# Designing a minibinder against an SRPBCC domain-containing protein from Microbacterium

The target is an SRPBCC domain-containing protein from an unclassified Microbacterium.

Target sequence: MFSILRRSSCDKHNGELSSHLSQDSLRYWSGSRVNERNDRMSELLNWPPEFHPDRAPVFAHNEIVTARPAPDLWPALIRAAEWPEWYAHASDVRGIGPGEDLFLGATFSWKTLGVRVTTTVTELVPHRALAWRGTARGSRGYHRWVLHPTADGGCRIVTEEVQVGPIPTMLAARLRKNLAVYHQEWLEGLVAHGEA

Starting binder sequence: NKDEIMEKALEELMELIREAAKTGKAEEILEKMLKVMKELKKQVSEDDEIELSDEFLKKLKALNKEVEESENEELKELFDIMLNNVLYAPK

Predicted complex (target, then binder):
Amino acid sequence: MFSILRRSSCDKHNGELSSHLSQDSLRYWSGSRVNERNDRMSELLNWPPEFHPDRAPVFAHNEIVTARPAPDLWPALIRAAEWPEWYAHASDVRGIGPGEDLFLGATFSWKTLGVRVTTTVTELVPHRALAWRGTARGSRGYHRWVLHPTADGGCRIVTEEVQVGPIPTMLAARLRKNLAVYHQEWLEGLVAHGEA
Amino acid sequence: NKDEIMEKALEELMELIREAAKTGKAEEILEKMLKVMKELKKQVSEDDEIELSDEFLKKLKALNKEVEESENEELKELFDIMLNNVLYAPK
């Protein structure tokens, strides 16, 4: 039932192998496929029902490919109090301290793009996946990060967000545009962090 | 009533944005908007639960459409400043 979404232009990986189109697609389709189509379906199946991208007024998908392996990037991603050091649109993190790693069920608040968001971590698989739900006035969201190892030892990082509620419903086009720009900056900052 | 206080402040901000569209004086209008937001922060905290009426949300959507169709970057910036402060509870 997800065939239309599997034709998304997003590049994926999978844990095994060649980065774009591969025979692994067919192997996975027959029972253990791990290619881009299966990754897209798996990603969609992991969204909570109330935040499903097909039904939400706002959905943003961003990605970047880097030669850096996921374990090198993961610490920066899970240290929310330190995000303001390398992502210009994060600030004022409360409820989790510097040097403290996010953990499943962690609840903290922070400002992003000027908006105070209360955030709870809902998925955390070291070096692979981080997800959270967030609430702000007039808006609720779900945000997922997935790090897909690539055959050359790096990774493809996917960050996606769904927003629902009165404000996302009324201002969907503006919010989609804003998220697309700022989430790409977030990815670029993550990949660049620690390289100096 | 904090819902009414919030909606009144937001309506003032929306009128200021329309004034910027008419006069072209976005920087002067931003200064006025910041004063409205500062006064709002004295009356509504980030912990207050605020419910915005459907009528107000329709007004917000209408202004957003006008701003997007104008292709005026200054008006878009003013709208984003207002929007970000609506979603951020003033302290």
């Amino acid at each position: 039932m997800f065939s239309i979404l599997r034709r998304s232009s997003c590049d994926k990986h999978n844990g095994e192998l060649s980065s774009h189109l591969s025979q692994d697609s067919l192997r996975y389709w027959s029972g253990s496929r791990v290619n881009e189509r299966n990754d897209r379906m798996s990603e969609l199946l992991n969204w909570p029902p109330e935040f499903h991208p097909d039904r939400a007024p706002v959905f943003a998908h961003n990605e970047i490919v880097t030669a850096r392996p996921a374990p090198d990037l993961w610490p920066a991603l899970i240290r929310a109090a330190e995000w303001p050091e390398w992502y210009a649109h994060a600030s004022d993190v409360r409820g989790i301290g510097p040097g403290e790693d996010l953990f499943l069920g962690a609840t903290f608040s922070w400002k992003t793009l000027g908006v105070r968001v209360t955030t709870t971590v809902t998925e955390l698989v070291p070096h692979r996946a981080l997800a959270w739900r967030g609430t702000a006035r007039g808006s609720r969201g779900y945000h997922r990060w997935v790090l897909h190892p690539t055959a050359d030892g790096g990774c493809r990082i996917v960050t996606e967000e769904v927003q629902v509620g009165p404000i996302p419903t009324m201002l969907a086009a503006r919010l989609r545009k804003n998220l697309a720009v700022y989430h790409q900056e977030w990815l670029e900052g993550l990949v660049a962090h620690g390289e100096a | 009533n904090k819902d009414e206080i919030m909606e009144k402040a937001l309506e003032e901000l929306m009128e200021l944005i329309r004034e910027a569209a008419k006069t072209g004086k976005a920087e002067e209008i931003l200064e006025k908007m910041l004063k409205v937001m500062k006064e709002l922060k004295k009356q509504v905290s980030e912990d207050d639960e605020i419910e915005l009426s459907d009528e107000f949300l329709k007004k917000l959507k209408a202004l957003n459409k006008e701003v997007e169709e104008s292709e005026n970057e200054e008006l878009k910036e003013l709208f984003d400043i207002m929007l970000n402060n609506v979603l951020y509870a003033p302290k």

Every structure and every effect on binding described here comes from computation, not from an experiment.

## 1. E73P

The first baseline is the starting binder itself. This swap replaced E73, near the start of the binder's helix 4, with proline. The model had no trustworthy placement for the starting binder on the target, so no contacts can be assigned to E73.

E73P on the target: probable impairment, as predicted. The swap was dropped and the starting binder stayed the baseline. P73 had no reliable placement either, so contacts can't explain the result. A plausible reason lies within the binder: proline's ring often fits poorly in a helix.

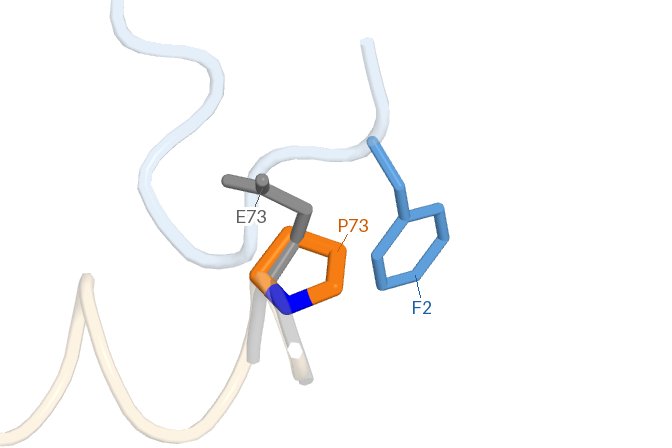
Close-up of E73P, with the old side chain in gray, the new one in orange and the target's F2 in blue. These views use one predicted model apiece and draw its polar contacts as dashes; a bond that most other predictions lack is treated as absent in the text.

## 2. L60Q

L60 sits in the binder's helix 3. The swap traded its greasy side chain for glutamine, which is polar and of broadly similar size. As before, the baseline had no dependable pose, so what L60 touched is unknown.

Computed L60Q vs. the baseline; the outcome was negative for binding. Leucine therefore stayed. Q60 came without a reliable pose too. The likeliest reading is that position 60 prefers a nonpolar side chain, though no modelled contact backs that up at this point.

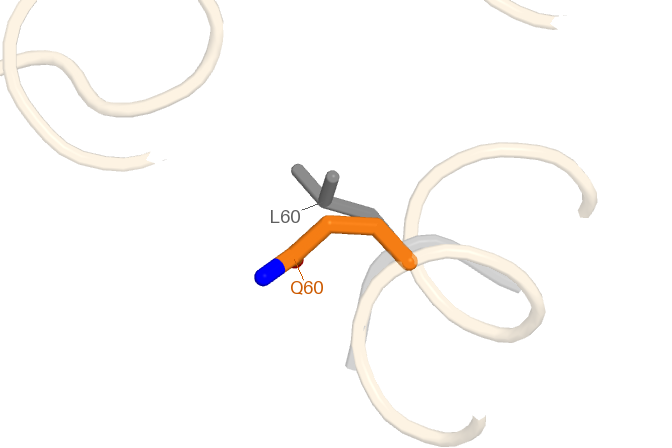
Close-up of L60Q, with no target residue close enough to be drawn.

## 3. N64D

N64 is also in helix 3, one turn after L60. Going from asparagine to aspartate barely changes the size but adds a negative charge. The old residue's contacts were again undefined.

Variant N64D on the binder; predicted affinity increased relative to the baseline. The swap was kept, and the N64D binder became the new baseline. The model now placed the binder with confidence, with D64 resting against the target's L171 and forming a salt bridge with its R174. The added charge is probably what helped, since it sits opposite a positively charged arginine.

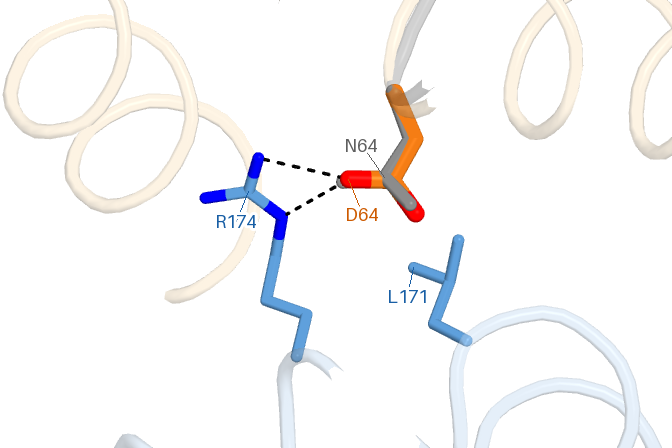
Close-up of N64D, with the target's L171 and R174.

## 4. E27R + K58L + K76E + N84W

This variant changed four positions at once. E27, in helix 2, had no lasting contact with the target. K58, in helix 3, only grazed the target's M170. K76, in helix 4, made a hydrogen bond to the target's R174 through its own backbone, while its positive charge sat near that of the target's K177. N84, further along helix 4, lay against the target's L113.

Taken together, the four swaps appear to disfavor binding strongly, according to the prediction. None was carried forward. The confident pose was lost, so there are no new contacts to compare. The bulk of tryptophan at 84 may have been hard to fit where asparagine had been, but the test can't separate the four changes.

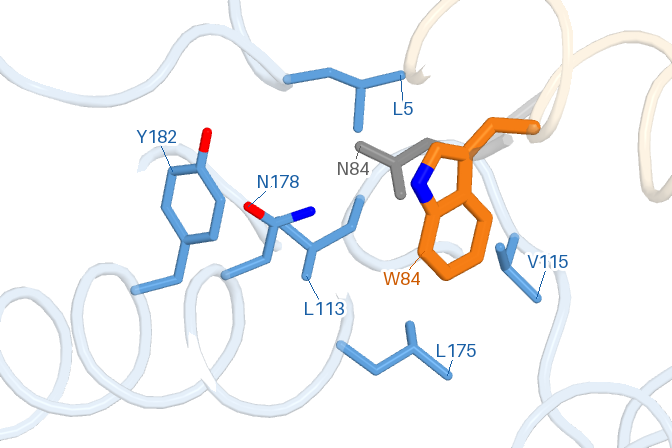
Close-up of N84W, with the target's L5, L113, V115, L175, N178 and Y182.

## 5. E68D + E74F + E77V + A89I

E68, in helix 3, formed salt bridges with the target's R174 and K177. In helix 4, E74 rested against the target's I4, while E77 touched S3 and used its side chain to hydrogen-bond both S3 and the backbone of I4. A89, in the loop after helix 4, lay against the target's R116 and shared a backbone-to-backbone hydrogen bond with it.

This combination likely disfavors complex formation, the model predicted. The baseline was unchanged. No dependable pose came out of it. E77V removed a side chain that could hydrogen-bond, which may have contributed, but the blame can't be pinned on any one of the four.

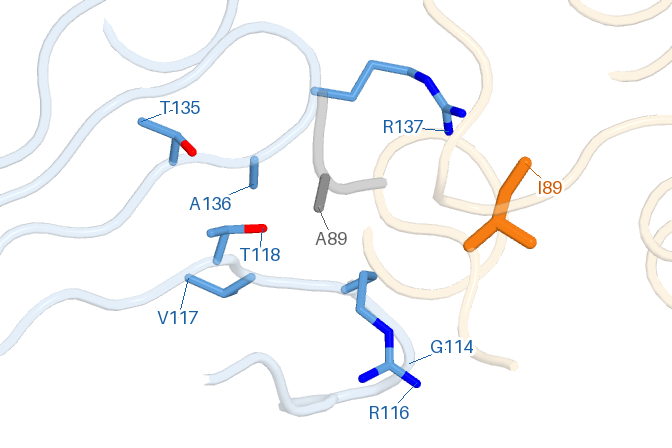
Close-up of A89I, with the target's G114, R116, V117, T118, T135, A136 and R137.

## 6. E68N + E74S + E77Y + L83F

Three of these positions are the same as in the previous variant, with the same old contacts: E68 with the target's R174 and K177, E74 with I4, and E77 with S3 and I4. The fourth, L83 in helix 4, rested against the target's L171.

Looking at this set of four, the predicted binding verdict was strongly unfavorable. All four were discarded. The model again lost its confident placement. E68N gave up a negative charge that had faced two positive target residues, a plausible contributor, though the other three swaps could matter as much.

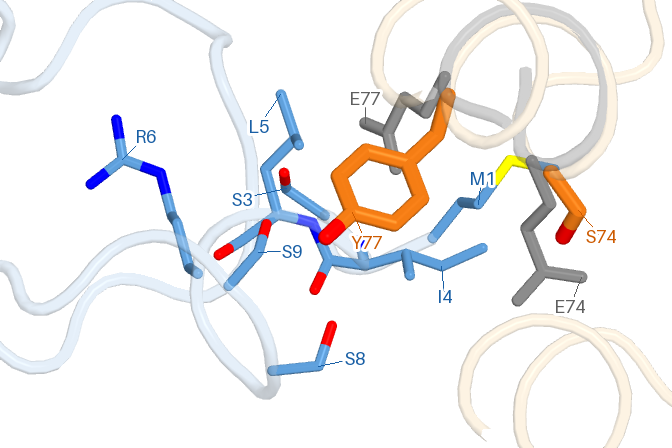
Close-up of E77Y and E74S, with the target's M1, S3, I4, L5, R6, S8 and S9.

## 7. K76S

Here position 76 was changed alone. The baseline's K76 made its backbone hydrogen bond to the target's R174 but also held its positive charge close to the target's K177. Serine is small, polar and uncharged.

K76S on the target: a probable improvement, and a large one by prediction. The swap was kept and the baseline moved on to S76. The backbone hydrogen bond to R174 remained, and the serine side chain added another to the same residue. Relief from the repulsion with K177 is a likely reason. Glutamate at 76 would also have relieved it, but that swap was only tried alongside three others, so its failure says little about this position.

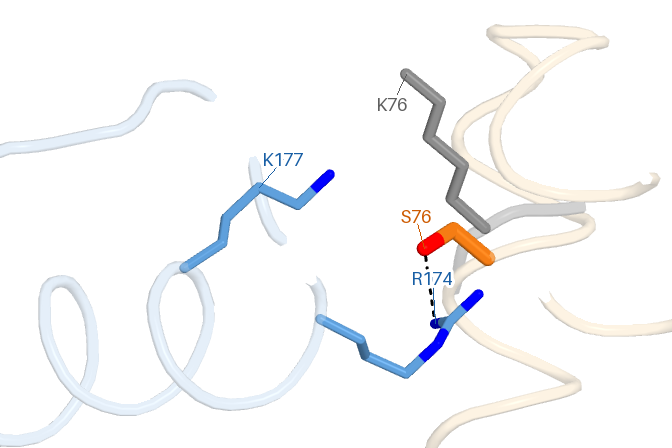
Close-up of K76S, with the target's R174 and K177.

## 8. P90M

P90 is the second-to-last residue of the binder, in the loop after helix 4. It rested against the target's R116. Methionine is longer and more flexible.

Computed P90M vs. the baseline; the outcome was negative for binding. Proline stayed. Oddly, the model showed more hydrogen bonds to the target's R137, made by the backbones of M90, L87 and K91, with K91 also lying against it. The listed contacts don't explain the loss, which is a useful warning against judging a variant by counting them.

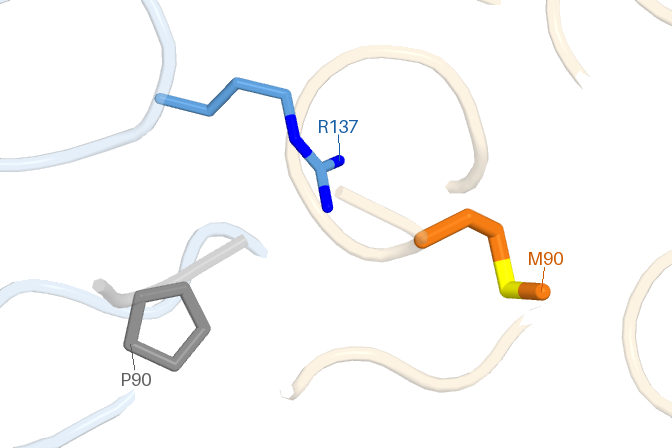
Close-up of P90M, with the target's R137.

## 9. E46Y + I50Y + D64F + Y88E

E46, in a loop, formed salt bridges with the target's K111 and R116. I50, in the same loop, rested on R137. D64 kept its salt bridge to R174 and its contact with L171. Y88, in helix 4, lay against V115, A136, S139 and I167 of the target.

Variant E46Y + I50Y + D64F + Y88E on the binder; predicted affinity decreased sharply relative to the baseline. Nothing was carried forward. The binder moved to a different pose: Y46 now met the target's T169, Y50 only brushed A173, F64 lay against R137 and I167, and E88 only brushed T169. Losing the acidic partners of the target's positive residues may have unseated the original pose, but the swaps weren't separated.

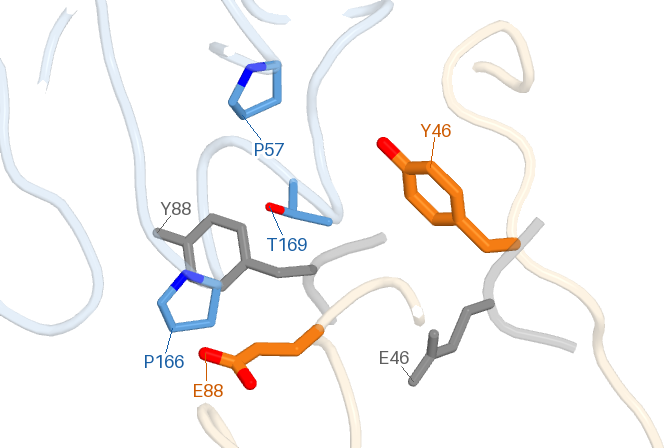
Close-up of Y88E and E46Y, with the target's P57, P166 and T169.

## 10. D64M

This variant isolated position 64. D64 was in contact with the target's L171 and in a salt bridge with its R174. Methionine is nonpolar, so it could suit the leucine but can't pair with the arginine's charge.

Taken on its own, D64M appears to disfavor binding, with a large predicted loss. D64 was retained. The confident pose disappeared, leaving no new contacts to read. The probable reason is the missing negative charge, in line with the gain seen when N64 became aspartate.

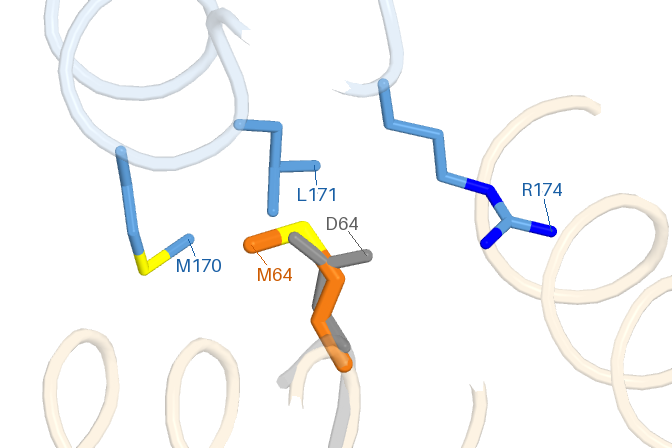
Close-up of D64M, with the target's M170, L171 and R174.

## 11. E46D

E46 had salt bridges to the target's K111 and R116. Aspartate carries the same charge on a shorter side chain.

E46D likely leaves complex formation unaffected, the model predicted, with a result about level with the baseline. The swap wasn't adopted. D46 kept both salt bridges and also lay against R116, but it came near the negatively charged D92 of the target. Elsewhere, the binder's K41 came near the target's K111, which is also positive. Keeping the acid is the simplest explanation for so little change.

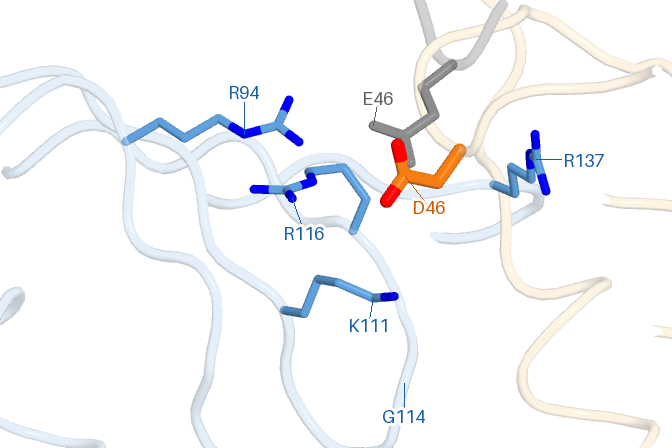
Close-up of E46D, with the target's R94, K111, G114, R116 and R137.

## 12. L30Y

L30, at the end of helix 2, had no lasting contact with the target. Tyrosine is larger and aromatic, with a polar hydroxyl group.

Looking at L30Y, the predicted binding verdict was neutral, and the baseline kept its leucine. Y30 did gain a contact with the target's I4. Why that brought no benefit isn't clear from the contacts. It may simply be a minor spot in the interface.

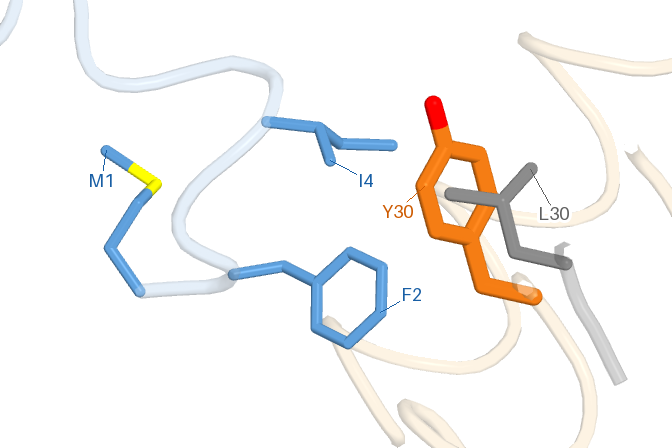
Close-up of L30Y, with the target's M1, F2 and I4.

## 13. V67Q + F79E + N84K + A89Y

V67, in helix 3, only grazed the target's R174. F79, in helix 4, rested against L171 and R174. N84 touched L113 and shared a backbone-to-backbone hydrogen bond with V115. A89 lay against R137 and had a bond of the same kind with it.

This foursome on the target: probable impairment, and a severe one by prediction. None of the swaps was kept. No reliable pose survived. F79E put a charged side chain where an aromatic one had met the target's L171, a plausible contributor, but the other three changes are confounded with it.

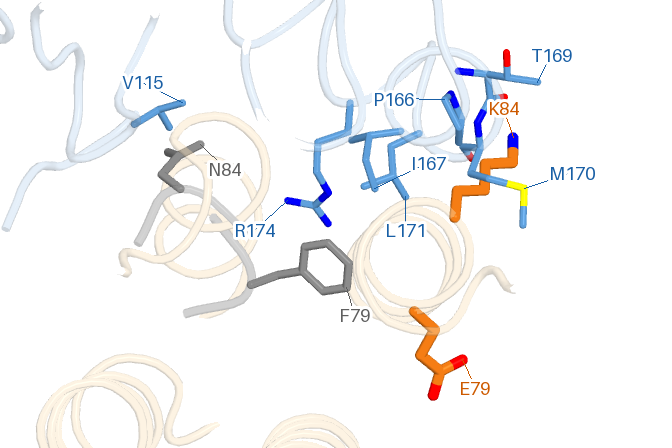
Close-up of F79E and N84K, with the target's V115, P166, I167, T169, M170, L171 and R174.

## 14. L52Y

L52 lies in the loop before helix 3 and had no lasting contact with the target. The swap again put a tyrosine in place of a leucine.

Computed L52Y vs. the baseline; the outcome was positive for binding. The swap was kept, so the new baseline carried D64, S76 and Y52. Y52 now lay against the target's R137 and I167, and the binder's L57 gained a contact with P166. The likely reason is that tyrosine's broad aromatic ring can cover both a greasy isoleucine and the arginine beside it.

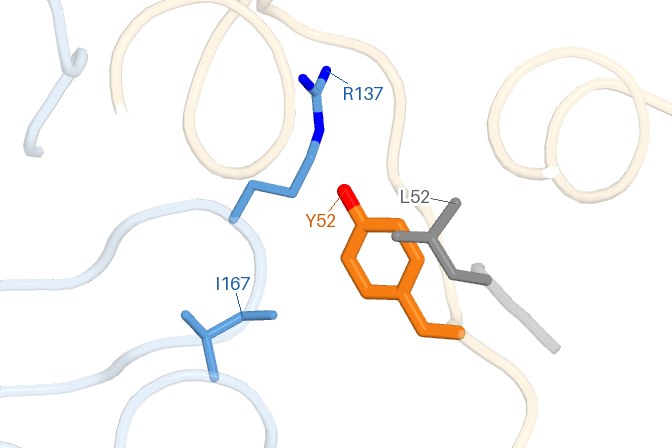
Close-up of L52Y, with the target's R137 and I167.

## 15. D64G + V67A + E68L + Y88Q

D64 touched the target's L171 and R174 and formed its salt bridge with R174. V67 only grazed R174. E68 had salt bridges to R174 and K177. Y88 rested against V115, S139 and I167, and its backbone hydrogen-bonded to R137.

Variant D64G + V67A + E68L + Y88Q on the binder; predicted affinity decreased greatly relative to the baseline. All four were rejected, and no confident pose remained. Two acids facing positive target residues were lost together, which probably hurt. D64 is already supported by its own single swap, whereas the roles of the other three stay unresolved.

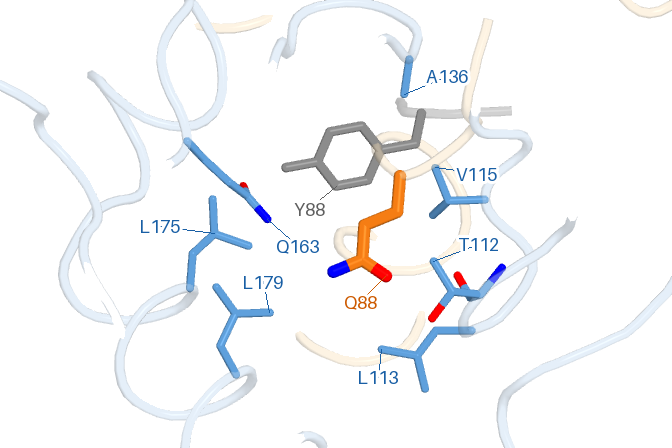
Close-up of Y88Q, with the target's T112, L113, V115, A136, Q163, L175 and L179.

## 16. A21I + E31K + Y88M + P90S

A21, in helix 1, and E31, in helix 2, had no lasting contact with the target. Y88 rested against V115, S139 and I167, with its backbone hydrogen-bonded to R137. P90 only grazed R137.

Taken together, these swaps appear to favor binding, according to the prediction. All four entered the baseline. I21 and K31 still had no lasting contact. M88 kept V115 and I167 but lost S139 and the backbone bond, and S90 lightly touched R116 and R137. The contacts don't explain the gain, and no single swap can claim it. Methionine at least kept a nonpolar side chain against V115 and I167.

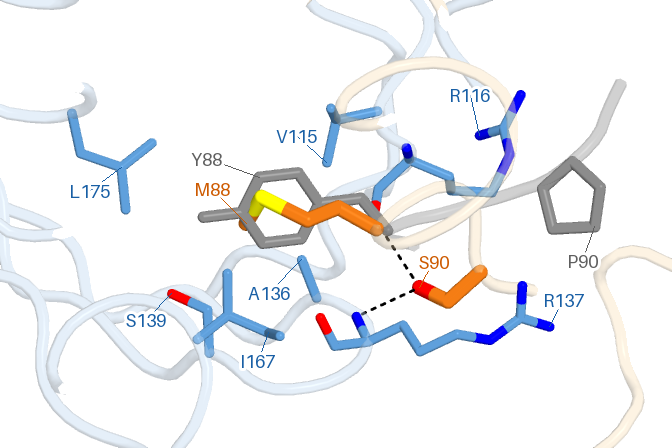
Close-up of Y88M and P90S, with the target's V115, R116, A136, R137, S139, I167 and L175.

## 17. L75A + L87V

Both residues are in helix 4. L75 had no lasting contact with the target, and L87 only grazed R137 and I167. Each swap shortened a nonpolar side chain.

L75A + L87V likely favors complex formation, the model predicted. Both swaps were kept in the new baseline. A75 still had no lasting contact, while V87 rested firmly against I167. M88 gained a backbone-to-backbone hydrogen bond with R137, and the binder's S45 lost its own backbone bond to that residue. The compact valine may suit I167 better, but L75A came with it, so the credit is shared.

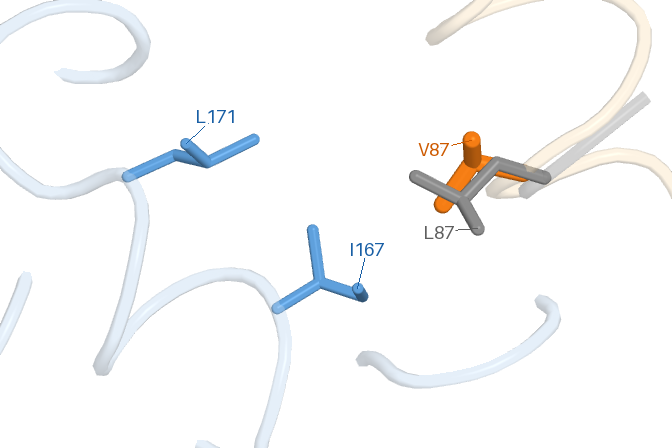
Close-up of L87V, with the target's I167 and L171.

## 18. A89I + K91R

A89 made a hydrogen bond to the target's R137 through its backbone. K91, the binder's last residue, only grazed R116.

Looking at A89I + K91R, the predicted binding verdict was unfavorable, and neither swap was adopted. I89 kept the backbone bond, R91 gained one to T118, and the binder's E77 came to rest against L5. These contacts don't account for the loss, and the two swaps weren't tested apart.

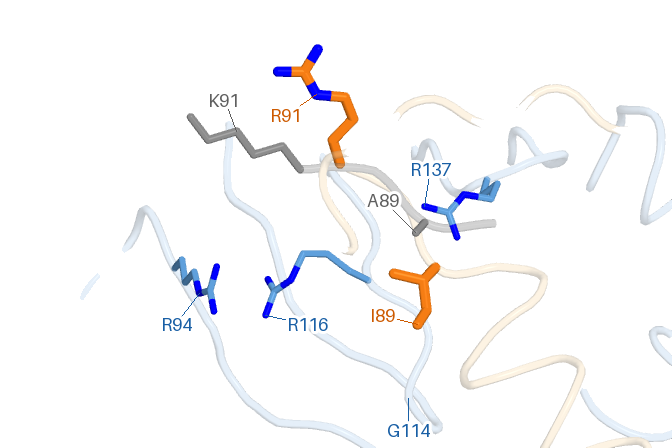
Close-up of A89I and K91R, with the target's R94, G114, R116 and R137.

## The best design

The overall best was the L75A + L87V variant, built on all the swaps kept before it. It was predicted to bind far better than the starting binder, with a confident interface.

Final binder sequence: NKDEIMEKALEELMELIREAIKTGKAEEILKKMLKVMKELKKQVSEDDEIEYSDEFLKKLKALDKEVEESENEEASELFDIMLNNVVMASK

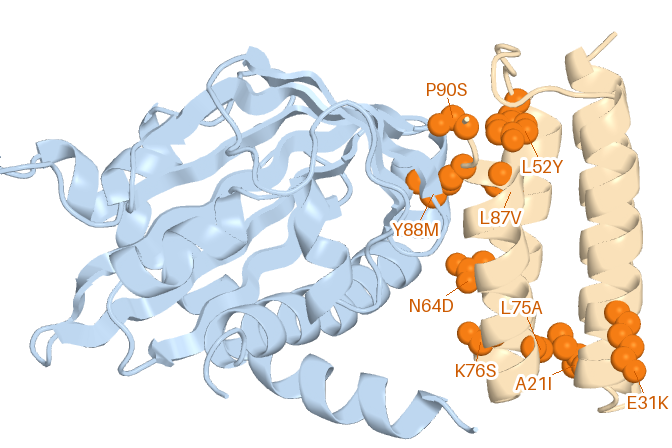
The whole final complex, with the target in pale blue, the binder in pale orange and the side chains that differ from the start as orange spheres.

## What this target wants from a binder

The predictions favor an acid facing the target's R174. Position 64 is the best-supported case: aspartate beat asparagine, and methionine alone cost a great deal. D80 also pairs with R174 in the final model, but it was never tested. E68 was changed only within failing groups, so its importance is uncertain.

Position 76 favors a small, polar, uncharged side chain near R174 and K177. Serine gave a large predicted gain there on its own, so lysine is best avoided.

The target's greasy patch, made up of V115, P166, I167, M170 and L171, favors nonpolar side chains at 57, 60, 79, 83, 87 and 88. L60Q was worse on its own, though it was tested before there was a confident pose. The polar or charged swaps at 79 and 88 failed only in groups, while M88 and V87 arrived in groups that improved. Tyrosine at 52 has cleaner support, covering I167 and R137.

N84 reaches the backbone of L113 with its side chain and also touches V115. Tryptophan and lysine both failed there, always in company, so keeping asparagine is the cautious choice.

Around R137, much of the hydrogen bonding comes from the binder's backbone, at D48, V86, M88 and A89, so the shape of the chain probably matters as well as its side chains. Alanine at 89 is the safer choice, since bulkier residues appeared only in variants that lost ground. At 90, methionine was worse alone, while serine arrived with a group that improved.

Some positions look forgiving: E46 tolerated aspartate, and L30 tolerated tyrosine. Proline at 73 is best avoided. Finally, extra contacts did not guarantee a better prediction, so new ideas are best tested one swap at a time.